User: What is the target, and where does the antibody sit on it?

Expert: The target is the RCK C-terminal domain of YidE, a putative transport protein from Escherichia coli O157:H7. The site spans helices and adjoining loops, mixing hydrophobic side chains with polar groups. Every structure and outcome here is a prediction, with no binding measurement behind it.

User: Here is the target sequence: QQHESSRTNGGALIKTINIRVENPNLHDLAIKDVPILNGDKIICSRLKREETLKVPSPDTIIQLGDLLHLVGQPADLHNAQLVIGQ

And here is the starting antibody Fv: VH: EVQLLESGGGLVQPGGSLRLSCAASGFTLSKYWMSWVRQAPGKGLEWVSSINFVEGPTYYADSVKGRFTISRDNSKNTLYLQMNSLRAEDTAVYYCARVMTGRAKSKGDDPVWGQGTTVTVSS VL: QAVLTQPASLSASPGASASLTCTLRSGYDVGLFPVYWYQQKPGSPPQYLLRYQSDKRKQQGSGVPSRFSGSKDASANAGILLISGLQSEDEADYYCMIWPPSAEVFGGGTKLTVL

Predicted structure:
């Protein structure tokens, strides 16, 4: 069925994606200092570095090559790709 | 004091090769994100290639992928750009640049550019 | 479609102010990218001026006078370089730059003439 139940906030779907950190401007920044992640529009629920998976906090430092599991509305996740990587 | 000095430019025929060098002084090159940026005569700045300070991944503009290779020699504190299969549109002044990342906290981490080396690709 | 668009030229009088714009292509939100500014005089390499993300996250280049400042106009989707108290030595080309993942992107540059 194409009619997947939606978890909405104001009529928008919430989606998840995994994004690899490919922007050198973000290397060694805390999540709270990353544009698009420093507000309340996107939740970073997981961070995978090499083979280690952890639950990040706003103070968690990200590095090039990290895989971030992000939760948010499709438009916000698209902006996350434009800032962070794929 | 921080300085970058490019060399290795010159006149070369299409299809030829050149290797550019960028000698760094006043800082450890391997601790910074480094780039090559070029400027064709009368034109603006065009990013060419970068090398990551962490594990050394390299990045290239689409216009040079497969033809140019960025590298560094940490023992000589020198950045290189190997340019193969040169084309007329590669004619430009090539600048070596130390790039500021998001972590930069002091004026000592400002971007620094060399004075450039000229590459002319012409029959 | 260019990612960053700058007017090709701008003229202003000594002592006046110049407002140089760097407009991001539709699909890029200026609020999400630190905007870097460079000055280039004839025969010289570019010189870093400043980086502006927000009033809380900005950085002035070493030796760059405070009359150079950055800002953003969200409604125009543009980064702004303001140069106040223009001096003859401010006549130069000015480039903006942003860093999307895996690439640096420069604007086409603005030639500022001080008459």
């Amino acid at each position: 069925q194409q009619h997947e139940s939606s978890r909405t906030n104001g009529g928008a779907l919430i989606k998840t994606i995994n994004i690899r950190v490919e922007n050198p401007n973000l290397h060694d920044l805390a999540i709270k200092d990353v544009p698009i992640l420093n507000g309340d529009k996107i939740i970073c629920s997981r961070l995978k570095r090499e083979e280690t998976l952890k639950v990040p906090s706003p103070d968690t430092i990200i590095q090039l090559g990290d895989l971030l599991h992000l939760v948010g509305q499709p438009a916000d996740l698209h902006n996350a790709q434009l800032v962070i990587g794929q | 004091e921080v300085q970058l000095l490019e060399s290795g430019g010159g006149l070369v025929q299409p299809g030829g090769s050149l290797r550019l060098s960028c000698a760094a002084s006043g800082f450890t090159l391997s601790k910074y994100w480094m780039s090559w940026v070029r400027q064709a005569p009368g034109k603006g700045l065009e990013w060419v290639s970068s090398i990551n300070f962490v594990e050394g991944p390299t990045y290239y503009a689409d216009s040079v992928k497969g033809r140019f290779t960025i590298s560094r020699d940490n023992s000589k504190n020198t950045l290189y750009l190997q340019m193969n299969s040169l084309r007329a549109e590669d004619t430009a002044v090539y600048y070596c640049a130390r790039v500021m990342t998001g972590r930069a906290k002091s004026k000592g981490d400002d971007p620094v550019w060399g004075q450039g080396t000229t590459v002319t690709v012409s029959s | 479609q260019a990612v960053l668009t700058q007017p090709a030229s701008l003229s202003a009088s000594p002592g006046a102010s110049a407002s140089l714009t760097c407009t991001l292509r539709s699909g890029y939100d200026v609020g999400l990218f630190p905007v870097y500014w460079y000055q280039q005089k004839p025969g010289s390499p570019p010189q870093y001026l400043l980086r502006y993300q927000s009033d809380k996250r900005k950085q002035q280049g070493s030796g760059v006078p405070s009359r150079f400042s950055g800002s953003k106009d969200a409604s125009a989707n543009a980064g702004i370089l303001l140069i106040s108290g223009l001096q003859s030595e401010d006549e130069a080309d000015y480039y903006c730059m942003i860093w999307p993942p895996s690439a640096e992107v420069f604007g086409g540059g603005t030639k500022l003439t001080v008459l």

How do they meet?

Expert: Numbering runs sequentially along each chain, not by an antibody scheme. The heavy-chain loops meet target Pro24, Asn25, His27, Asp28 and Leu64. The light-chain loops cover target Glu22 to Asn25, Pro35, Ile36, Asn79 and Leu82 to Gly85. Each variant is built on the best design so far, called the template, and compared with it.

User: Is this binder improved by heavy-chain Thr101Lys?

Expert: It appears not; predicted binding worsens. In CDR-H3, threonine grazes target Pro24 and Asn25, while lysine grazes only Pro24. Light-chain Arg57 gains a salt bridge to target Asp33, but heavy-chain Gly102 loses its backbone hydrogen bond to target Asn25, which may matter more.

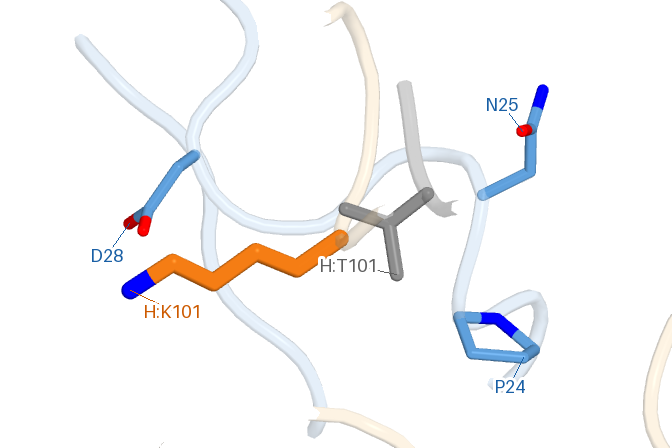
Heavy-chain Thr101Lys, with the old side chain gray, the new one orange, and target Pro24, Asn25 and Asp28 blue. In every panel, a dashed line is a polar contact in that particular model; the text follows the consensus of the predictions, so the two can differ.

User: Can the heavy-chain Trp33Gly variant out-bind the template?

Expert: No, it is predicted to tie. The CDR-H1 tryptophan rests against target Pro24 and Leu64, whereas glycine makes no lasting contact. Heavy-chain Val54 picks up target Leu64, perhaps offsetting the missing ring.

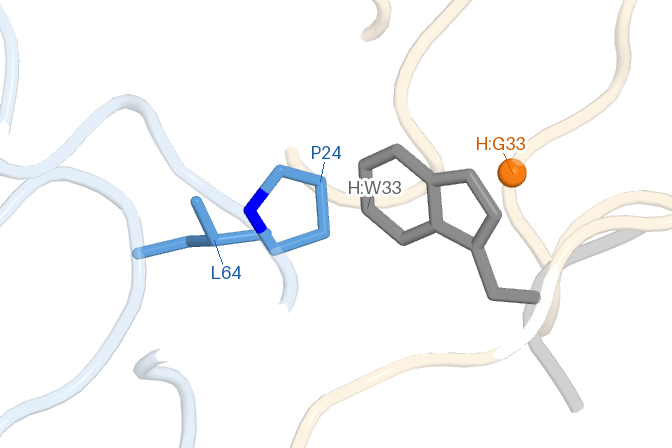
Heavy-chain Trp33Gly beside target Pro24 and Leu64.

User: Categorise heavy-chain Gly102Lys: affinity-enhancing, affinity-reducing, or affinity-neutral.

Expert: Affinity-reducing, as modelled. This CDR-H3 glycine forms a backbone-to-backbone hydrogen bond with target Asn25. Lysine gives that up and lies against target His27, suggesting that a side chain here hinders the close approach of the two backbones.

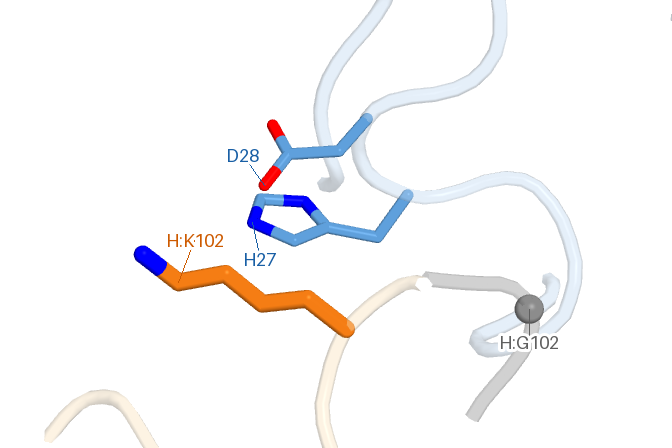
Heavy-chain Gly102Lys near target His27 and Asp28, with the old binder laid onto the new pose.

User: Does light-chain Ser102Lys improve the binder?

Expert: It appears not; predicted binding hardly changes. The CDR-L3 serine only brushes target Glu22, while lysine lies against it and forms a salt bridge. The cost of stripping water from both charges may cancel their attraction.

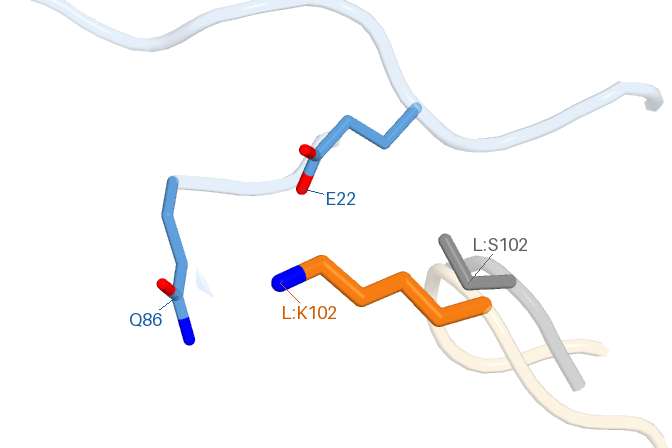
Light-chain Ser102Lys with target Glu22 and Gln86.

User: Can heavy-chain Arg103Ser beat the template?

Expert: No, the prediction is a tie. Both residues contact target Asp28 from CDR-H3, and serine adds a hydrogen bond to the backbone of target His27. Arginine's length and charge seem dispensable here, or the new bond makes up for them.

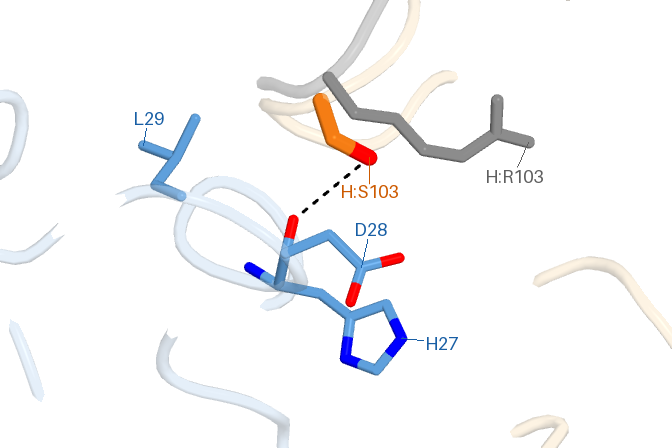
Heavy-chain Arg103Ser alongside target His27, Asp28 and Leu29.

User: How would you categorise light-chain Leu32Lys?

Expert: Strongly affinity-reducing, by prediction. The CDR-L1 leucine nestles among target Pro35, Ile36, Asn79 and Val83. The lysine variant cannot be placed reliably on the target, so its contacts are unknown. Burying a charge against this largely hydrophobic patch is a plausible cause.

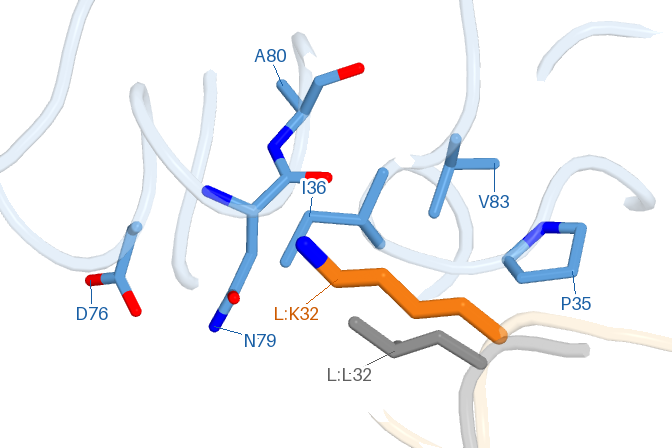
Light-chain Leu32Lys laid onto the earlier design's pose, near target Pro35, Ile36, Asn79 and Val83.

User: Is the binder improved by light-chain Leu32Gln?

Expert: It appears so; predicted binding strengthens, and this variant becomes the template. Glutamine keeps leucine's contacts with target Pro35, Ile36 and Val83, drops Asn79, and hydrogen-bonds to the Ile36 backbone. A neutral amide can make that bond without burying a charge. Elsewhere, heavy-chain Val54 reaches target Leu64 and light-chain Pro34 reaches target Asn25, while heavy-chain Gly102 loses its bond to that asparagine, so the gain may not be purely local.

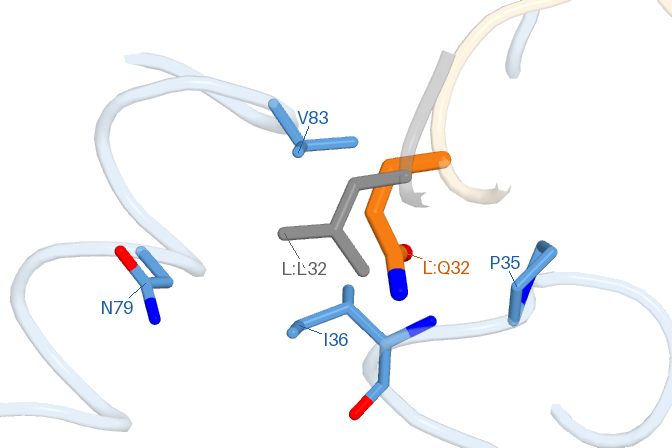
Light-chain Leu32Gln among target Pro35, Ile36, Asn79 and Val83.

User: Can the light-chain Trp99Gln variant out-bind this template?

Expert: Yes, it is predicted to, and the edit is carried forward. Both CDR-L3 residues make a backbone hydrogen bond to target Asn23. Tryptophan leans on target Pro24 and Asn25, whereas glutamine hydrogen-bonds to Asn25, and light-chain Pro101 gains contact with target Glu22. A smaller side chain may fit this polar stretch more easily.

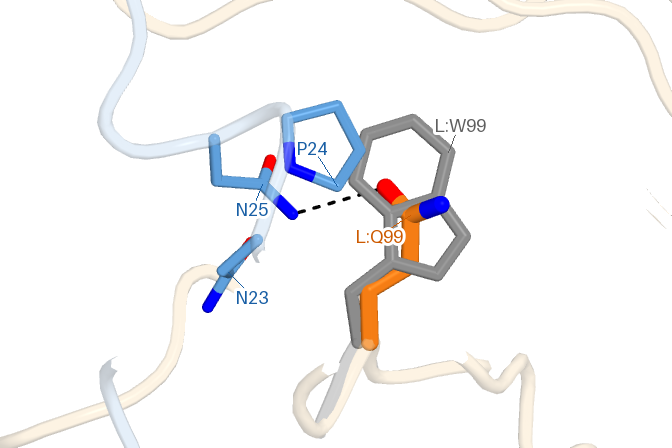
Light-chain Trp99Gln beside target Asn23, Pro24 and Asn25.

User: Which category fits heavy-chain Gly102Pro?

Expert: Affinity-reducing, by a large computed margin. In the current template, glycine makes backbone hydrogen bonds with target Pro24 and His27; proline merely skims target His27 and Asp28. The bonds from heavy-chain Arg103 to target His27 and light-chain Arg51 to target Asn25 also go, although heavy-chain Met100 reaches target Pro24. Proline lacks a backbone NH and restricts the loop's shape, and either could break the pairing.

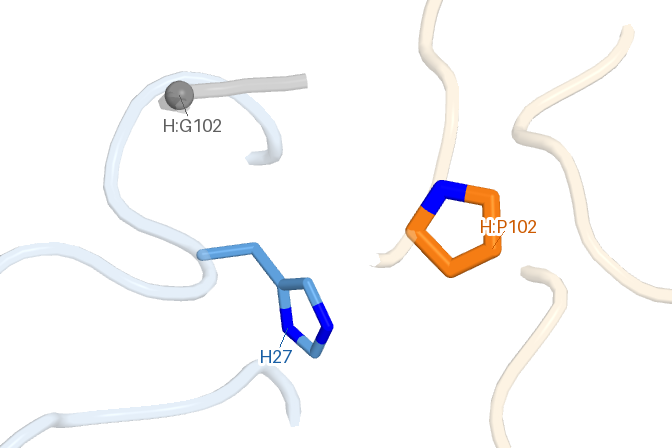
Heavy-chain Gly102Pro near target His27, with the old binder laid onto the new pose.

User: Is heavy-chain Trp33Tyr an improvement?

Expert: It appears not; modelled binding stays about level. Tryptophan now touches target Glu22, Pro24 and Leu64, and tyrosine retains the latter two. Since glycine also ties here, a large ring seems optional.

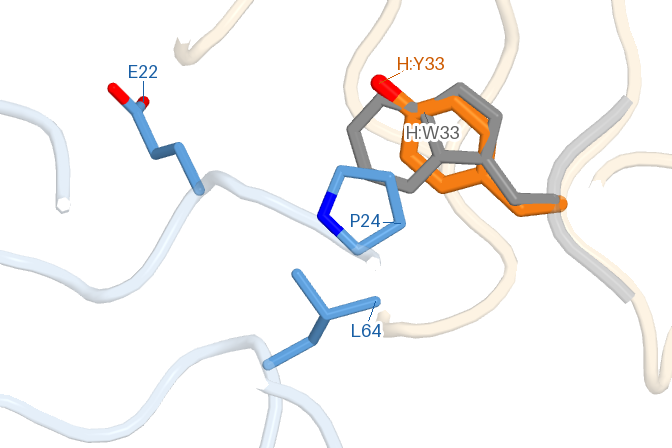
Heavy-chain Trp33Tyr with target Glu22, Pro24 and Leu64.

User: Can light-chain Tyr36Trp bind more tightly than the template?

Expert: No, it is predicted to fall far short. The CDR-L1 tyrosine both presses against target Asn25 and hydrogen-bonds to it. Tryptophan keeps the contact without the bond, and heavy-chain Val54 loses target Leu64. The missing hydroxyl, the bulkier ring or both are probably responsible.

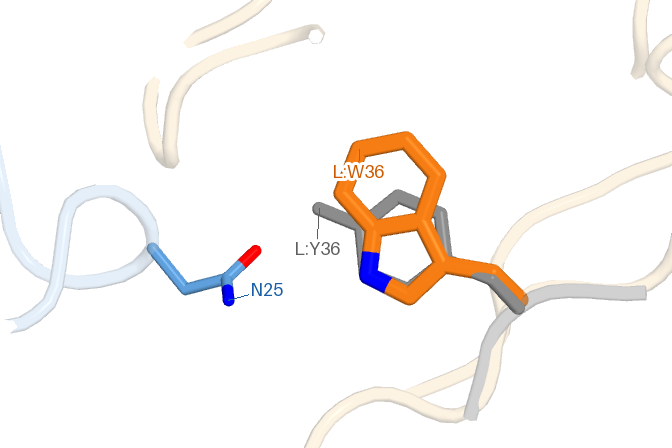
Light-chain Tyr36Trp next to target Asn25.

User: Categorise light-chain Pro101Gly by its effect on affinity.

Expert: Affinity-enhancing in the prediction, so it joins the template. The CDR-L3 proline lies across target Glu22 and Leu82 to Gly85. Glycine instead forms backbone-to-backbone hydrogen bonds with target Leu82 and Val83, plausibly because removing the ring frees an NH and lets the loop settle closer. Heavy-chain Tyr59 gains contact with target Glu22, light-chain Tyr28 with target Leu82, and light-chain Gln99 with target Asn23. Against that, light-chain Arg51 and Gln99 lose their hydrogen bonds to target Asn25.

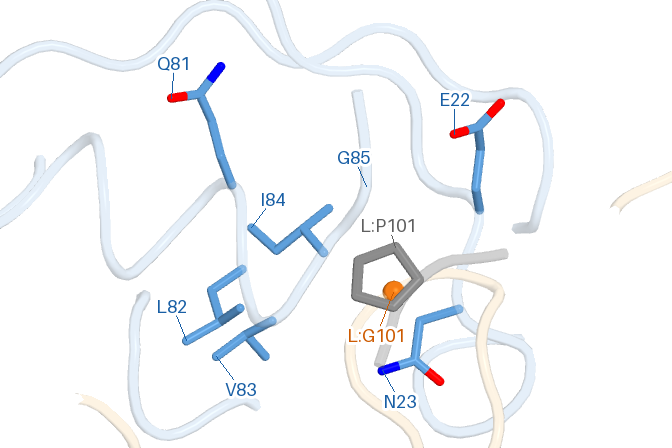
Light-chain Pro101Gly with target Glu22, Asn23 and Gln81 to Gly85.

User: Is this binder improved by heavy-chain Gly102Tyr?

Expert: It appears not; predicted binding worsens sharply. Tyrosine covers target Pro24, Asn25 and His27 but forfeits glycine's backbone bonds to Pro24 and His27. Heavy-chain Trp33 and Tyr59 lose target Glu22, and heavy-chain Val99 loses target Pro24, though light-chain Gln99 regains its bond to target Asn25. Side-chain contact seems a poor substitute for backbone pairing here.

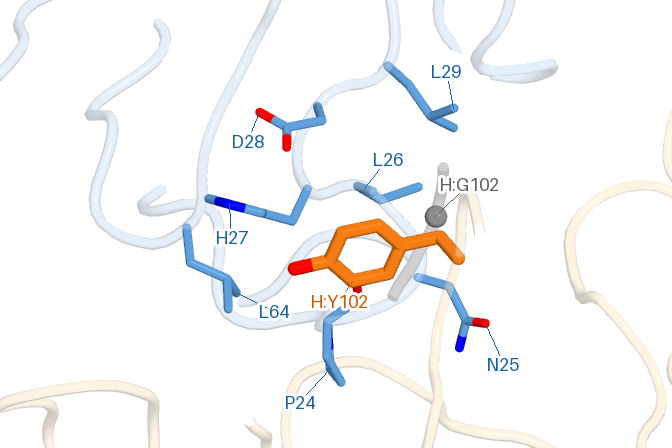
Heavy-chain Gly102Tyr among target Pro24 to Leu29 and Leu64.

User: Can the light-chain Gln99Ile variant out-bind the template?

Expert: No, the two tie in predicted binding, so glutamine stays. Isoleucine keeps the backbone bond to target Asn23 but packs only against Pro24, where glutamine spans Asn23 to Asn25. Light-chain Arg51 regains its bond to target Asn25, while heavy-chain Val99 loses target Pro24 and heavy-chain Glu55 nears the like-charged target Glu50. These shifts may cancel, and a polar side chain seems unnecessary here.

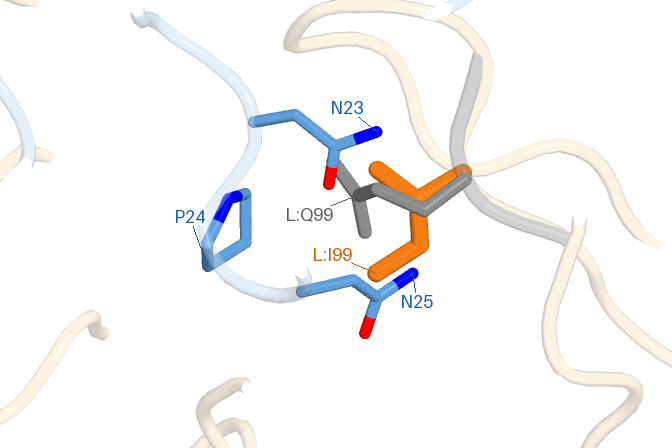
Light-chain Gln99Ile beside target Asn23, Pro24 and Asn25.

User: How would you classify heavy-chain Asn52Ser?

Expert: Affinity-neutral, as computed. Asparagine and serine both make only glancing contact with target Leu64 from CDR-H2, so there is probably little to gain or lose by the swap.

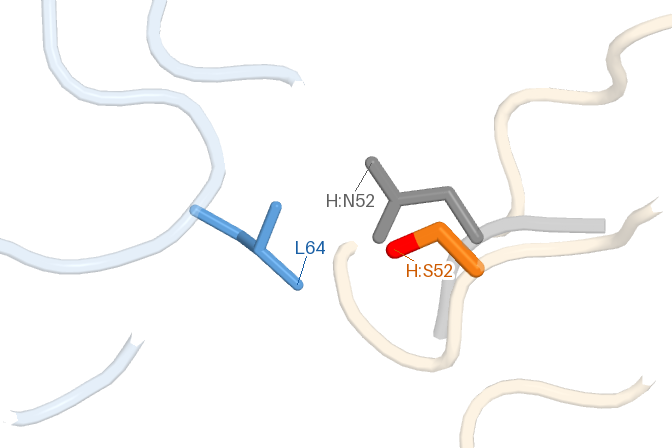
Heavy-chain Asn52Ser near target Leu64.

User: Does heavy-chain Arg103Lys make a better binder?

Expert: It appears not; expected binding is much the same. Lysine preserves both the backbone hydrogen bond with target His27 and the contact with target Asp28. A bond between backbones need not depend on which of these side chains is attached.

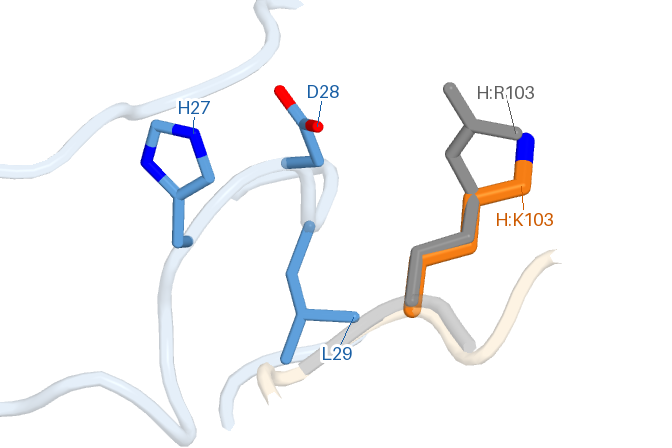
Heavy-chain Arg103Lys alongside target His27, Asp28 and Leu29.

User: Can light-chain Gln32Leu outdo the template?

Expert: No, it is predicted to tie, and glutamine is kept. Leucine retains target Pro35, Ile36 and Val83, trading the Ile36 hydrogen bond for contact with Asn79. Heavy-chain Gly102 and Arg103 lose their backbone bonds to target His27, while that glycine gains one to target Asn25. Glutamine's earlier advantage may depend on the surrounding residues, but the contacts do not settle why it fades.

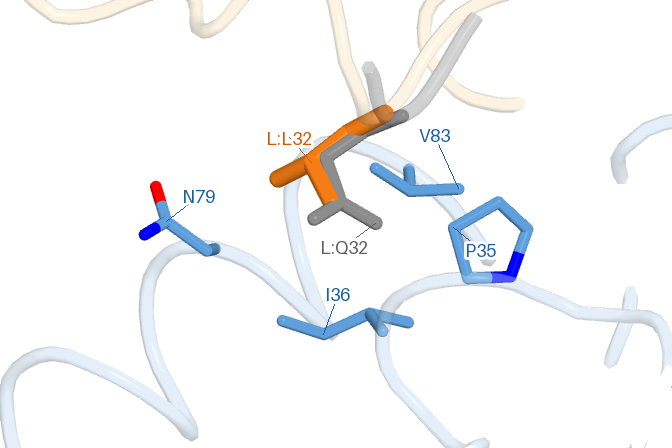
Light-chain Gln32Leu among target Pro35, Ile36, Asn79 and Val83.

User: Is light-chain Arg51Val affinity-enhancing, affinity-reducing, or affinity-neutral?

Expert: Affinity-neutral, by prediction. This framework arginine scarcely reaches target Asn25 in the template, and valine has no consistent contact, so little appears to be given up.

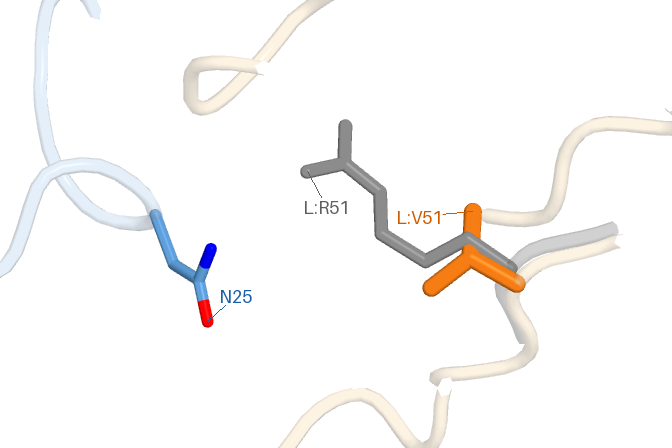
Light-chain Arg51Val near target Asn25.

User: Which design is best overall?

Expert: The one carrying light-chain Leu32Gln, Trp99Gln and Pro101Gly, with the heavy chain unchanged. It is predicted to bind far better than the start, and its interface is modelled with confidence.

Its sequence is: VH: EVQLLESGGGLVQPGGSLRLSCAASGFTLSKYWMSWVRQAPGKGLEWVSSINFVEGPTYYADSVKGRFTISRDNSKNTLYLQMNSLRAEDTAVYYCARVMTGRAKSKGDDPVWGQGTTVTVSS VL: QAVLTQPASLSASPGASASLTCTLRSGYDVGQFPVYWYQQKPGSPPQYLLRYQSDKRKQQGSGVPSRFSGSKDASANAGILLISGLQSEDEADYYCMIQPGSAEVFGGGTKLTVL

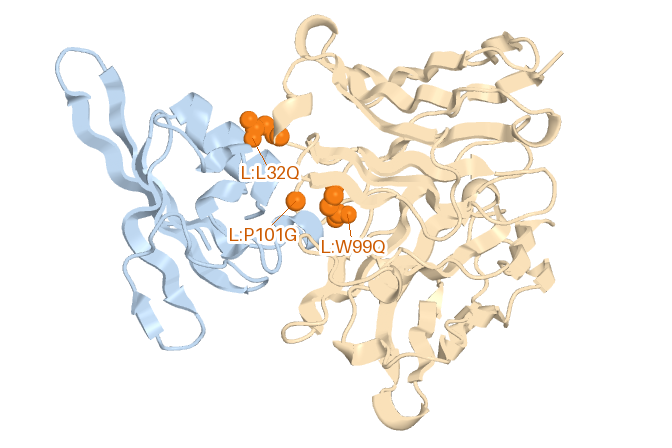
The whole final complex, with the target pale blue, the binder pale orange, and side chains that differ from the start as orange spheres.

User: What does this target want from a binder?

Expert: The predictions favor close backbone pairing at two places, each with glycine: heavy-chain position 102 against target Pro24 and His27, and light-chain position 101 against target Leu82 and Val83. They also favor tyrosine at light-chain 36, hydrogen-bonded to target Asn25. Light-chain 32 suits an uncharged side chain that fits against target Pro35, Ile36 and Val83, with glutamine matching or beating leucine. At light-chain 99, beside target Asn23 and Pro24, glutamine is preferred to tryptophan, and isoleucine does about as well as glutamine.

They disfavor lysine, proline or tyrosine at heavy-chain 102, lysine at heavy-chain 101 or light-chain 32, tryptophan at light-chain 36, and proline at light-chain 101. Heavy-chain 33, 52 and 103 and light-chain 51 and 102 tolerate the edits tried without benefiting. Across these variants, predicted binding gains from neutral, modestly sized residues that allow hydrogen bonds to the target's backbone, while extra bulk or an added salt bridge brings no net advantage.